Designing an antibody against FliT

The target was the flagellar protein FliT from Romboutsia lituseburensis DSM 797.

Target sequence: MNNCELYKSISVDILNLLESDNLEALEDLMSKREKILKEEEHNKEFKKTLINEGILDIDLNIKDLLSKNIEKVKEEIREHKLSQKASSSYINIVNQKINIFNTKV

Starting antibody Fv, with heavy (HC) and light (LC) chains each numbered sequentially: VH: EVQLVESGGGLVKPGGSLKLSCAASGFNFRTNHMSWVRQTPEKRLEWVATIYLSGKNTYYPDSVKGRFTISRDNAKNSLYLQMSSLRSEDTAMYYCAREVLGRKPGEDRFYWGQGTSVTVSS VL: EIVLTQSPALMAASPGEKVTITCSVSLSDGTYTMFWYQQKSETSPKPWIYGASNLASGVPVRFSGSGSGTSYSLTISSMEAEDAATYYCQQKYNGYLTFGGGTKLEIK

The predicted pose of the binder on its target:
Amino acid sequence: MNNCELYKSISVDILNLLESDNLEALEDLMSKREKILKEEEHNKEFKKTLINEGILDIDLNIKDLLSKNIEKVKEEIREHKLSQKASSSYINIVNQKINIFNTKV
Amino acid sequence: EVQLVESGGGLVKPGGSLKLSCAASGFNFRTNHMSWVRQTPEKRLEWVATIYLSGKNTYYPDSVKGRFTISRDNAKNSLYLQMSSLRSEDTAMYYCAREVLGRKPGEDRFYWGQGTSVTVSS
Amino acid sequence: EIVLTQSPALMAASPGEKVTITCSVSLSDGTYTMFWYQQKSETSPKPWIYGASNLASGVPVRFSGSGSGTSYSLTISSMEAEDAATYYCQQKYNGYLTFGGGTKLEIK
């Protein structure tokens, strides 16, 4: 499976996890996507293929859902003192992954 | 059972307006791109509009740009087409179409509803 | 502007004959694919082939699709009476869809 196929497949999986409020595998999937973006950083054909597939719109929806989940986690930290490791890892990953995909085609 | 049911068609005079609706059920509407496609009396298929799953990206051919507006309400599982400045050339059967995301590039699939008829005539 | 040209516009075939319908694309960008639809009278088009060569659910194995770049085809290895219909090709480029003019296939 090439990187265009992997990136679309992972993005669809992330979208489905977020639409069902299932966050258990999110960190692993976001990390795999980030790795592919770094490998294809200068590949214009990679970006062109995924834009034709509507990946930018999928990413907008992922970003919106992640932002909602960040606000929910921040509120839970204030009220329930979630374990420091779990909460910090989730917030850091979401902030970093949102910023990485902001590259133009 | 997956269903797409169009409504709101009818007879309208040139220059008039009409709003089409498409009610979706049996699938996760929020994870599908949606389009309107029409079939003319001459049986040509013509693309009318596309809206991507976020609701923020829309696409139109030059023939309808500025006259037609596609929109979606993900909470109501509904797709809409607002048509204005209607012309006789807009006479057609209007279909709502769902685009199911494939896991690989090029593997998306399109499924069509039953259609709603629009006639623009003096 | 992308234009899809189907050929022939109209044809007839006897039971058992091999049928080939073509769809030519006016421009190639190297990332195109092809969708095919079957339409019988007074019904909506049904998905038939996607990704140029994948059969939609319920499509008989006598159908196949092929092609790349600017040239695509739909083939019926052995014509049957139920295959009489109109076939349309379609492409997608980002949010833009384009349709061919259709091929009406009749049984002899």

All structures and outcomes described here came from computation, and none was measured.

The first candidate placed HC G102E in the starting design, and the change was predicted to be highly unfavorable to binding. The backbone of HC Gly102, in CDR-H3, had made a hydrogen bond to target Lys8. The variant could not be placed reliably on the target. Glycine fits tight spaces and unusual backbone angles, so a charged side chain may have been hard to accommodate.

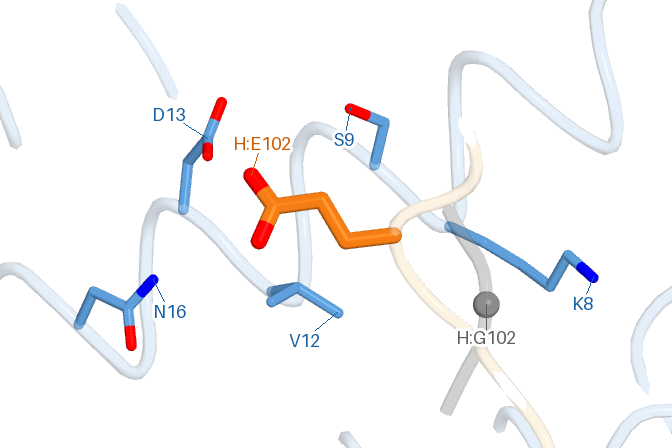
HC G102E near target Lys8, Ser9, Val12 and Asp13, with the old side chain in gray, the new one in orange and target residues in blue. Dashes in these pictures mark polar contacts in a single prediction; the text counts only contacts that most of the models share.

With HC R103N, HC K104Y and LC T31S made together, the binder was expected to bind much worse than its parent, the best design so far. HC Arg103 had hydrogen-bonded to target Ser9 and formed a salt bridge with Asp13, while HC Lys104 had rested against target Glu5 and bonded to Lys8 through its backbone. LC Thr31 had only grazed the target. No dependable binding mode emerged. Removing two positive charges beside an acidic helix was a plausible cause, though no single change could be blamed.

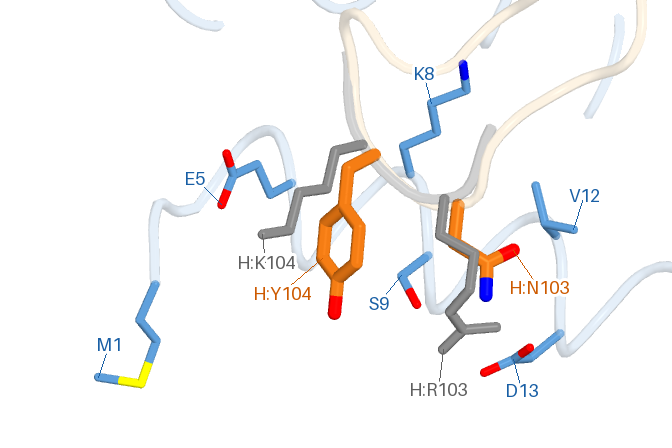
HC R103N and K104Y with target Glu5, Lys8, Ser9 and Asp13.

The HC Y52K variant was predicted to bind far less tightly than the parent. In CDR-H2, the ring of HC Tyr52 had lain against target Gly54 and Asp57. Lysine reached Asp57 but formed no salt bridge. HC Leu53 also lost its packing on target Leu15, and HC Ser54 its backbone hydrogen bond to Asp57. The long, charged chain may have disturbed its neighbors in the loop.

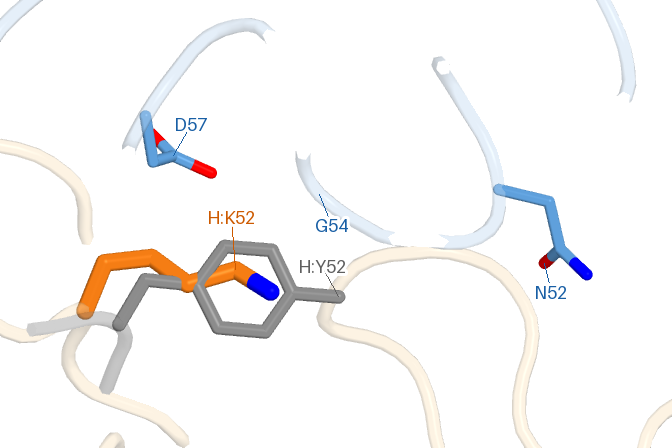
HC Y52K beside target Asn52, Gly54 and Asp57.

Combining HC Y52F, HC R103N and LC Y93R appeared, in the model, strongly unfavorable to binding. Phenylalanine preserved the ring that had met target Gly54 and Asp57, and LC Tyr93 had merely brushed target Asn52. Asparagine, however, could not reproduce the salt bridge from HC Arg103 to target Asp13. This was the second candidate with R103N to lack a trustworthy pose, which cast suspicion on that change without isolating it.

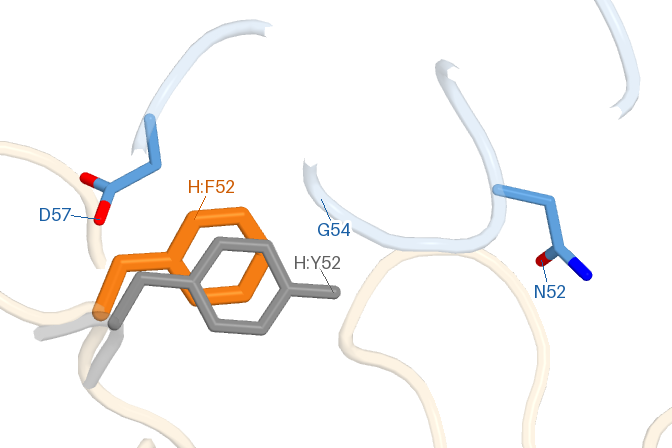
HC Y52F, laid onto the parent's pose, with target Asn52, Gly54 and Asp57.

When HC H33R, HC L53K and HC P105S were introduced, predicted binding became much worse. HC His33 had sat lightly against target Glu53 and Asp57. HC Leu53 had packed against target Leu15 and Asn61, and HC Pro105 against Cys4, Glu5, Lys8, Thr49 and Glu53. The variant's position was too uncertain to interpret, but giving up two nonpolar packing residues could have been costly.

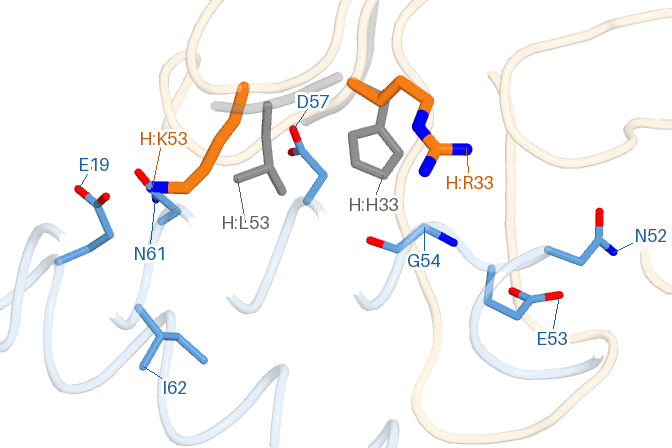
HC L53K and H33R, laid onto the parent's pose, with target Glu19, Glu53, Asp57 and Asn61.

The variant carrying HC R30S, HC Y52G and HC K104L was expected to bind about as well as the parent, and was not kept. Serine gave up the salt bridge to target Glu19, glycine lost the ring's packing on Gly54 and Asp57, and leucine still lay against Glu5. Elsewhere, HC Ser54 lost its hydrogen bonds to target Asp57 while HC His33 gained one, and LC Lys92 came against target Glu53. Such gains may have offset the losses. In this combination, at least, the ring at HC position 52 was dispensable.

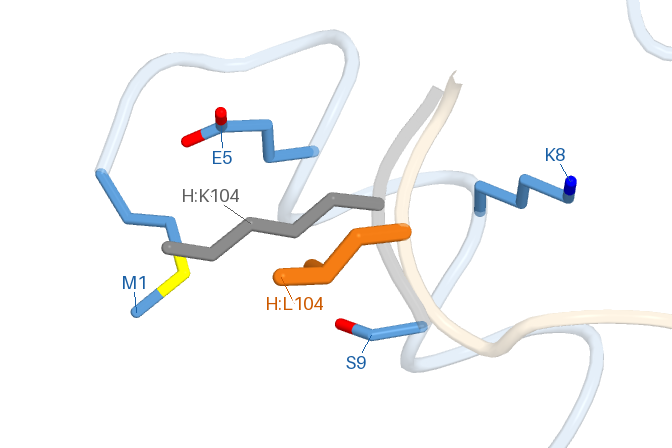
HC K104L with target Met1, Glu5, Lys8 and Ser9.

On its own, HC L53R was computed to be unfavorable to binding. Leucine had packed against target Leu15 and Asn61, with a backbone hydrogen bond to Asp57. Arginine kept Leu15 and added a hydrogen bond to Asn16 and a salt bridge to Glu19, but let go of Asp57 and Asn61. The binder shifted, and HC Tyr52 left target Gly54. The new polar contacts apparently did not repay the loss of the original seating.

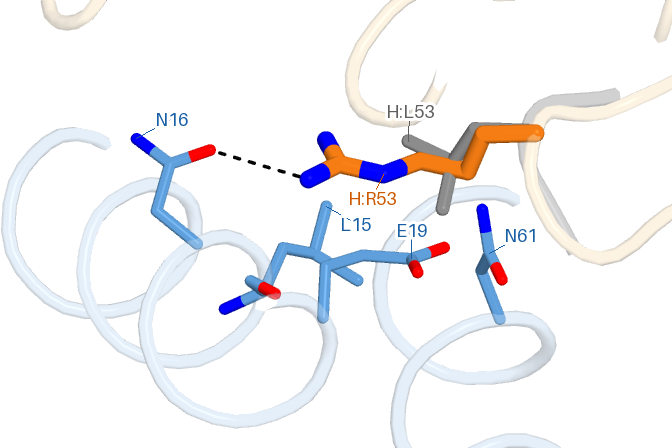
HC L53R with target Leu15, Asn16, Glu19 and Asn61, the parent laid onto the new pose.

With HC N57K, the binder was predicted to bind about equally well. The hydrogen bond from HC Asn57 to target Asp57 gave way to simple packing by lysine, and HC Leu53 lost contact with target Leu15. That hydrogen bond seemed to contribute little, and the parent was retained.

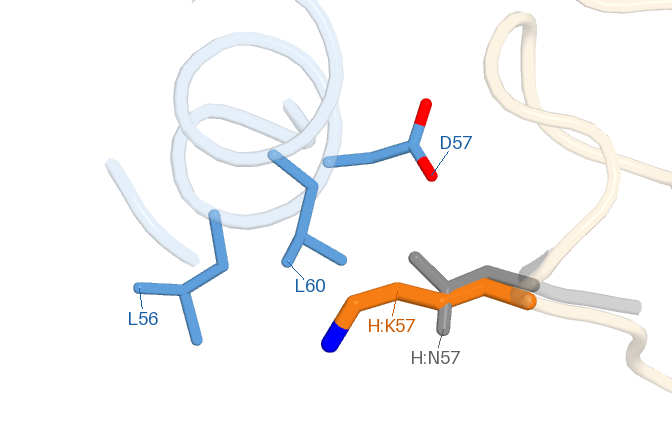
HC N57K beside target Leu56, Asp57 and Leu60.

The HC H33L variant was expected to bind less tightly than the parent. Histidine, in CDR-H1, had made only faint contact with target Glu53 and Asp57, and leucine made none that persisted. The binder moved, pulling HC Leu53 off target Leu15 and Asn61 and breaking the backbone bond from HC Ser54 to Asp57. A flat ring here may have supported the adjacent loop in a way that branched leucine could not.

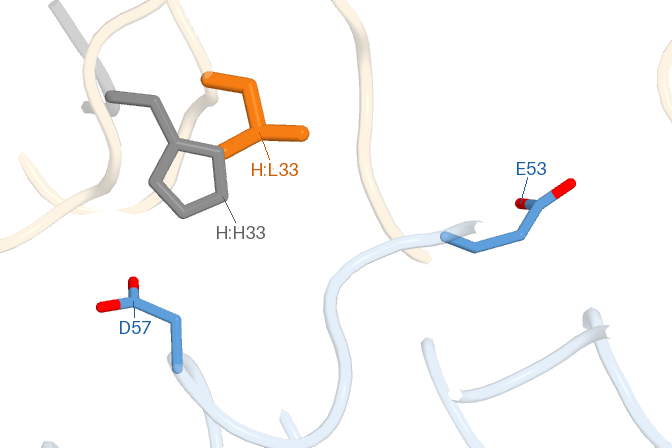
HC H33L near target Glu53 and Asp57.

Placed in the parent, LC G30S appeared favorable to predicted binding. Glycine at this CDR-L1 position had no lasting contact, whereas serine just reached target Glu45, and LC Asn94 gained packing against target Ile51. These modest additions explained the gain only partly; serine may also have steadied the loop. This candidate became the parent.

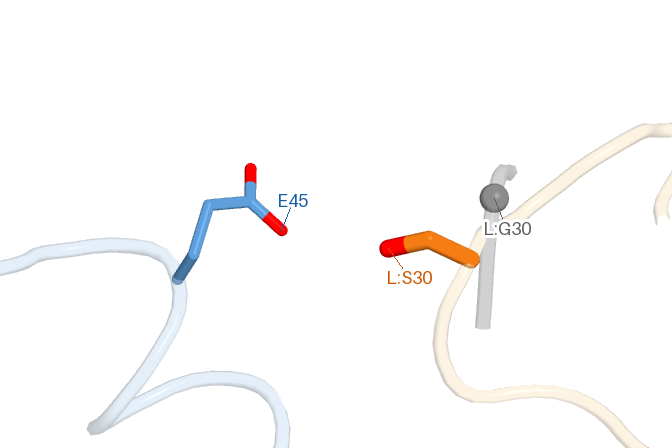
LC G30S beside target Glu45.

Once HC S54H, HC R103K and LC Y32R were added, modelled binding was much worse. Histidine kept the backbone bond to target Asp57, packed against Leu60 and Asn61, and hydrogen-bonded to Asp64, but HC Lys56 lost its salt bridge to that same Asp64. Lysine at HC position 103 preserved the salt bridge to target Asp13 and the backbone bond to Ser9, though not the other hydrogen bond to Ser9. The LC arginine lost tyrosine's slight contact with target Asn52. The contacts did not account for so large a drop.

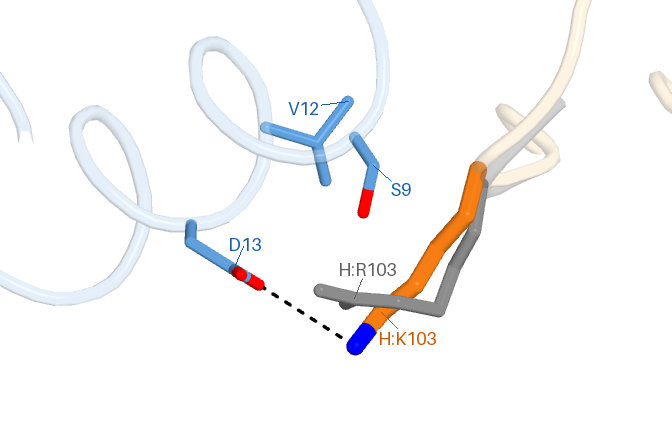
HC R103K with target Ser9, Val12 and Asp13.

The variant with HC T31F, HC L101T and LC T31S was predicted to bind more tightly than the parent. HC Thr31 had packed against target Leu15 and Glu19, and phenylalanine extended this to Asn16 and Leu65, a plausible benefit of laying a broad ring across exposed leucines. HC Thr101 kept leucine's contact with target Ile58 and added Val12. LC Ser31 stayed against target Thr49, added Lys48 and hydrogen-bonded to Asn52.

Nearby, HC Asn28 gained a hydrogen bond to target Asn16. CDR-H3 also rearranged its contacts: HC Arg103 lost its bonds to target Ser9 and gained a salt bridge to Glu5, and HC Gly102 released Lys8. The credit could not be divided among the three changes, and all were carried forward.

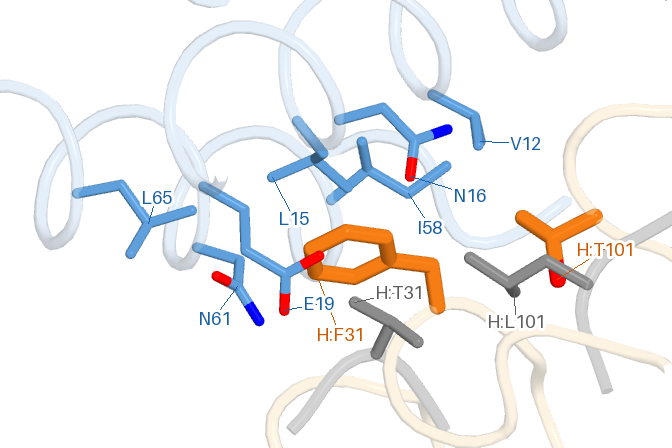
HC T31F and L101T with target Val12, Leu15, Asn16, Glu19, Ile58 and Leu65.

In this new parent, HC Y52W seemed inconsequential for predicted binding. Tryptophan covered target Gly54 and Asp57 just as tyrosine had. The larger ring fitted but found no further partner, and tyrosine stayed.

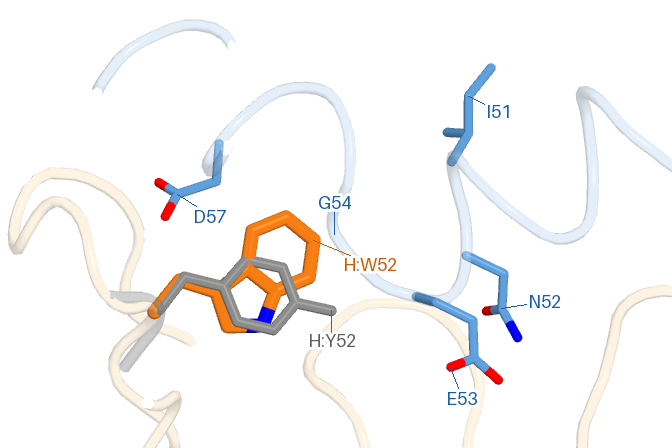
HC Y52W with target Ile51, Asn52, Gly54 and Asp57.

With HC N57S, the binder was expected to bind about equally well. Serine's hydroxyl took over the hydrogen bond that asparagine had made to target Asp57. The exchange of one small polar residue for another was not adopted.

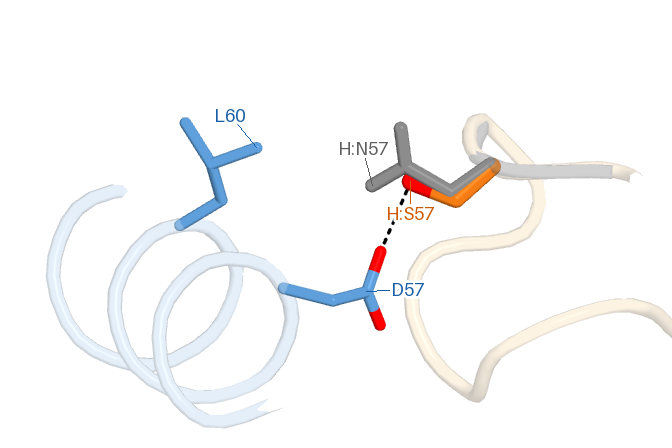
HC N57S beside target Asp57 and Leu60.

The HC H33F variant was computed to bind more tightly than the parent. Histidine had only skimmed target Glu53, Gly54, Asp57 and Ile58, whereas phenylalanine packed against Gly54 and Ile58. The gain came even though HC Leu53 lost packing on target Leu15, and HC Thr101 on Val12 and Ile58. Glycine leaves a shallow opening on a helix, which a flat, nonpolar ring could cover. Since leucine had fared worse here in an earlier parent, shape probably mattered as well as hydrophobicity. The change was kept.

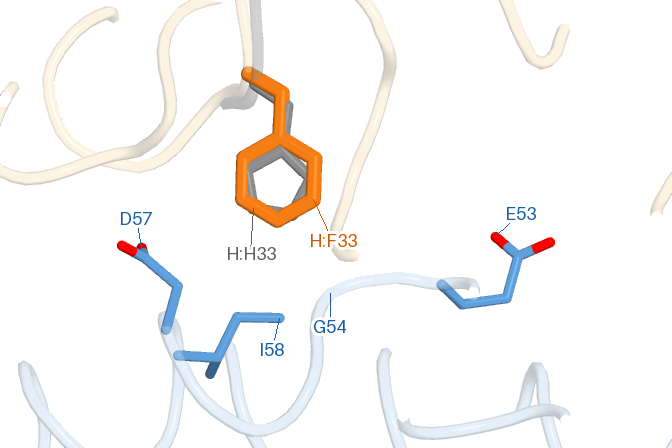
HC H33F with target Glu53, Gly54, Asp57 and Ile58.

Tried again in the updated parent, HC N57S was predicted to be inconsequential for binding. This time serine lost the hydrogen bond to target Asp57 and stayed only loosely in contact. As with lysine earlier, the bond appeared expendable, and the parent stood.

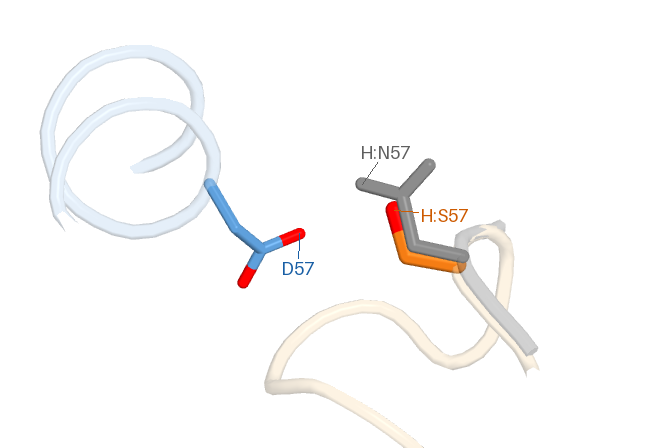
HC N57S beside target Asp57.

When HC S54I, HC T101M and LC D29F were made together, the binder was expected to bind much worse. Isoleucine traded serine's light contacts with target Asp57 and Asn61 for packing on Leu60, and methionine only grazed Leu15 and Ile58. LC Asp29 had formed a salt bridge with target Lys48, albeit near the like-charged Glu45, and phenylalanine found no stable partner. The binder shifted, separating HC Phe31 from target Leu65, HC Pro105 from Met1 and LC Ser30 from Glu45. Added bulk or the lost salt bridge could have been responsible.

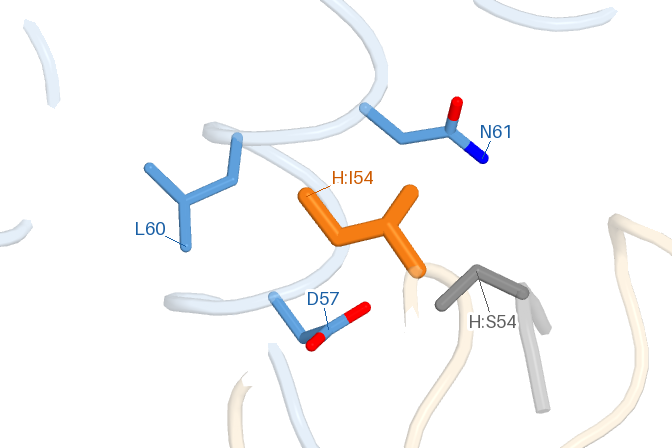
HC S54I with target Asp57, Leu60 and Asn61.

The LC Y50F variant was predicted to bind about as well as the parent. This framework position made only marginal contact with target Glu5 with either ring, so the hydroxyl seemed to matter little. The change was not kept.

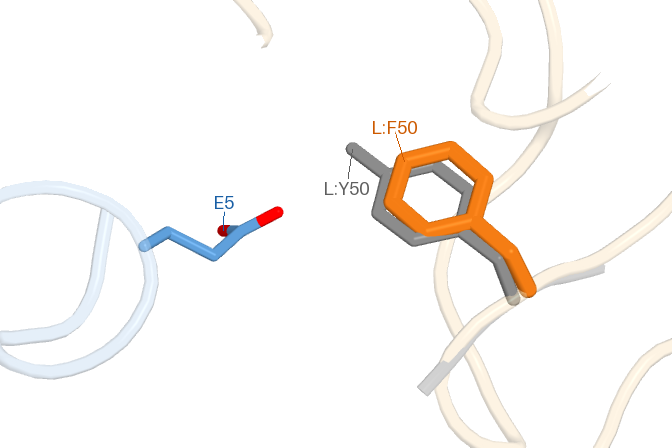
LC Y50F near target Glu5.

The best design overall was the HC H33F candidate, which also carried HC T31F, HC L101T, LC G30S and LC T31S. Its modelled interface was confident, and it was predicted to bind far better than the starting design.

Final sequence: VH: EVQLVESGGGLVKPGGSLKLSCAASGFNFRFNFMSWVRQTPEKRLEWVATIYLSGKNTYYPDSVKGRFTISRDNAKNSLYLQMSSLRSEDTAMYYCAREVTGRKPGEDRFYWGQGTSVTVSS VL: EIVLTQSPALMAASPGEKVTITCSVSLSDSSYTMFWYQQKSETSPKPWIYGASNLASGVPVRFSGSGSGTSYSLTISSMEAEDAATYYCQQKYNGYLTFGGGTKLEIK

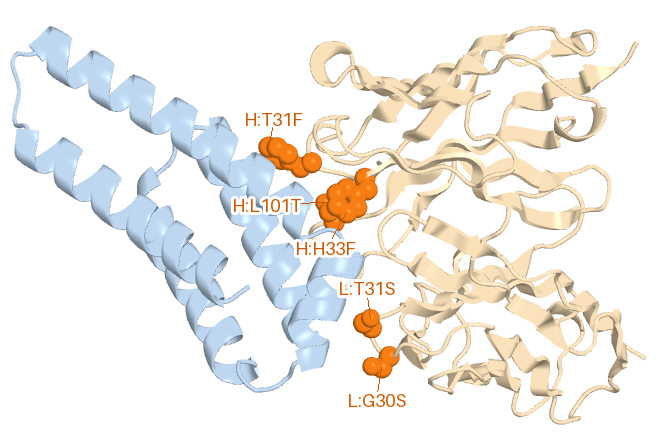
The final complex, with the target in pale blue, the binder in pale orange and side chains that differ from the start as orange spheres.

Against this target, the predictions favored flat, nonpolar side chains on two helical patches. HC Phe33 covered target Gly54 and Ile58, while HC Phe31, introduced with two other changes, covered Leu15, Asn16, Glu19 and Leu65. HC Leu53 sat against target Asp57, Ile58 and Asn61. Tyrosine and tryptophan served equally at HC position 52, and HC position 57 tolerated asparagine, serine or lysine.

Charged and polar contacts surrounded this packing. In the final model, HC Arg30, Arg103, Lys104 and Arg109 paired with target Glu19, Glu5, Asp13 and Glu53 respectively, although a candidate lacking Arg30 and Lys104 had held its ground. LC Asp29 paired with target Lys48, and small serines at LC positions 30 and 31 met Glu45, Lys48 and Thr49.

The predictions argued against glutamate at HC position 102, lysine at 52, arginine at 53 and leucine at 33. Every candidate that replaced HC Arg103 or enlarged HC Ser54 also fared much worse, but always with other changes present, so the case for preserving those two residues was less certain.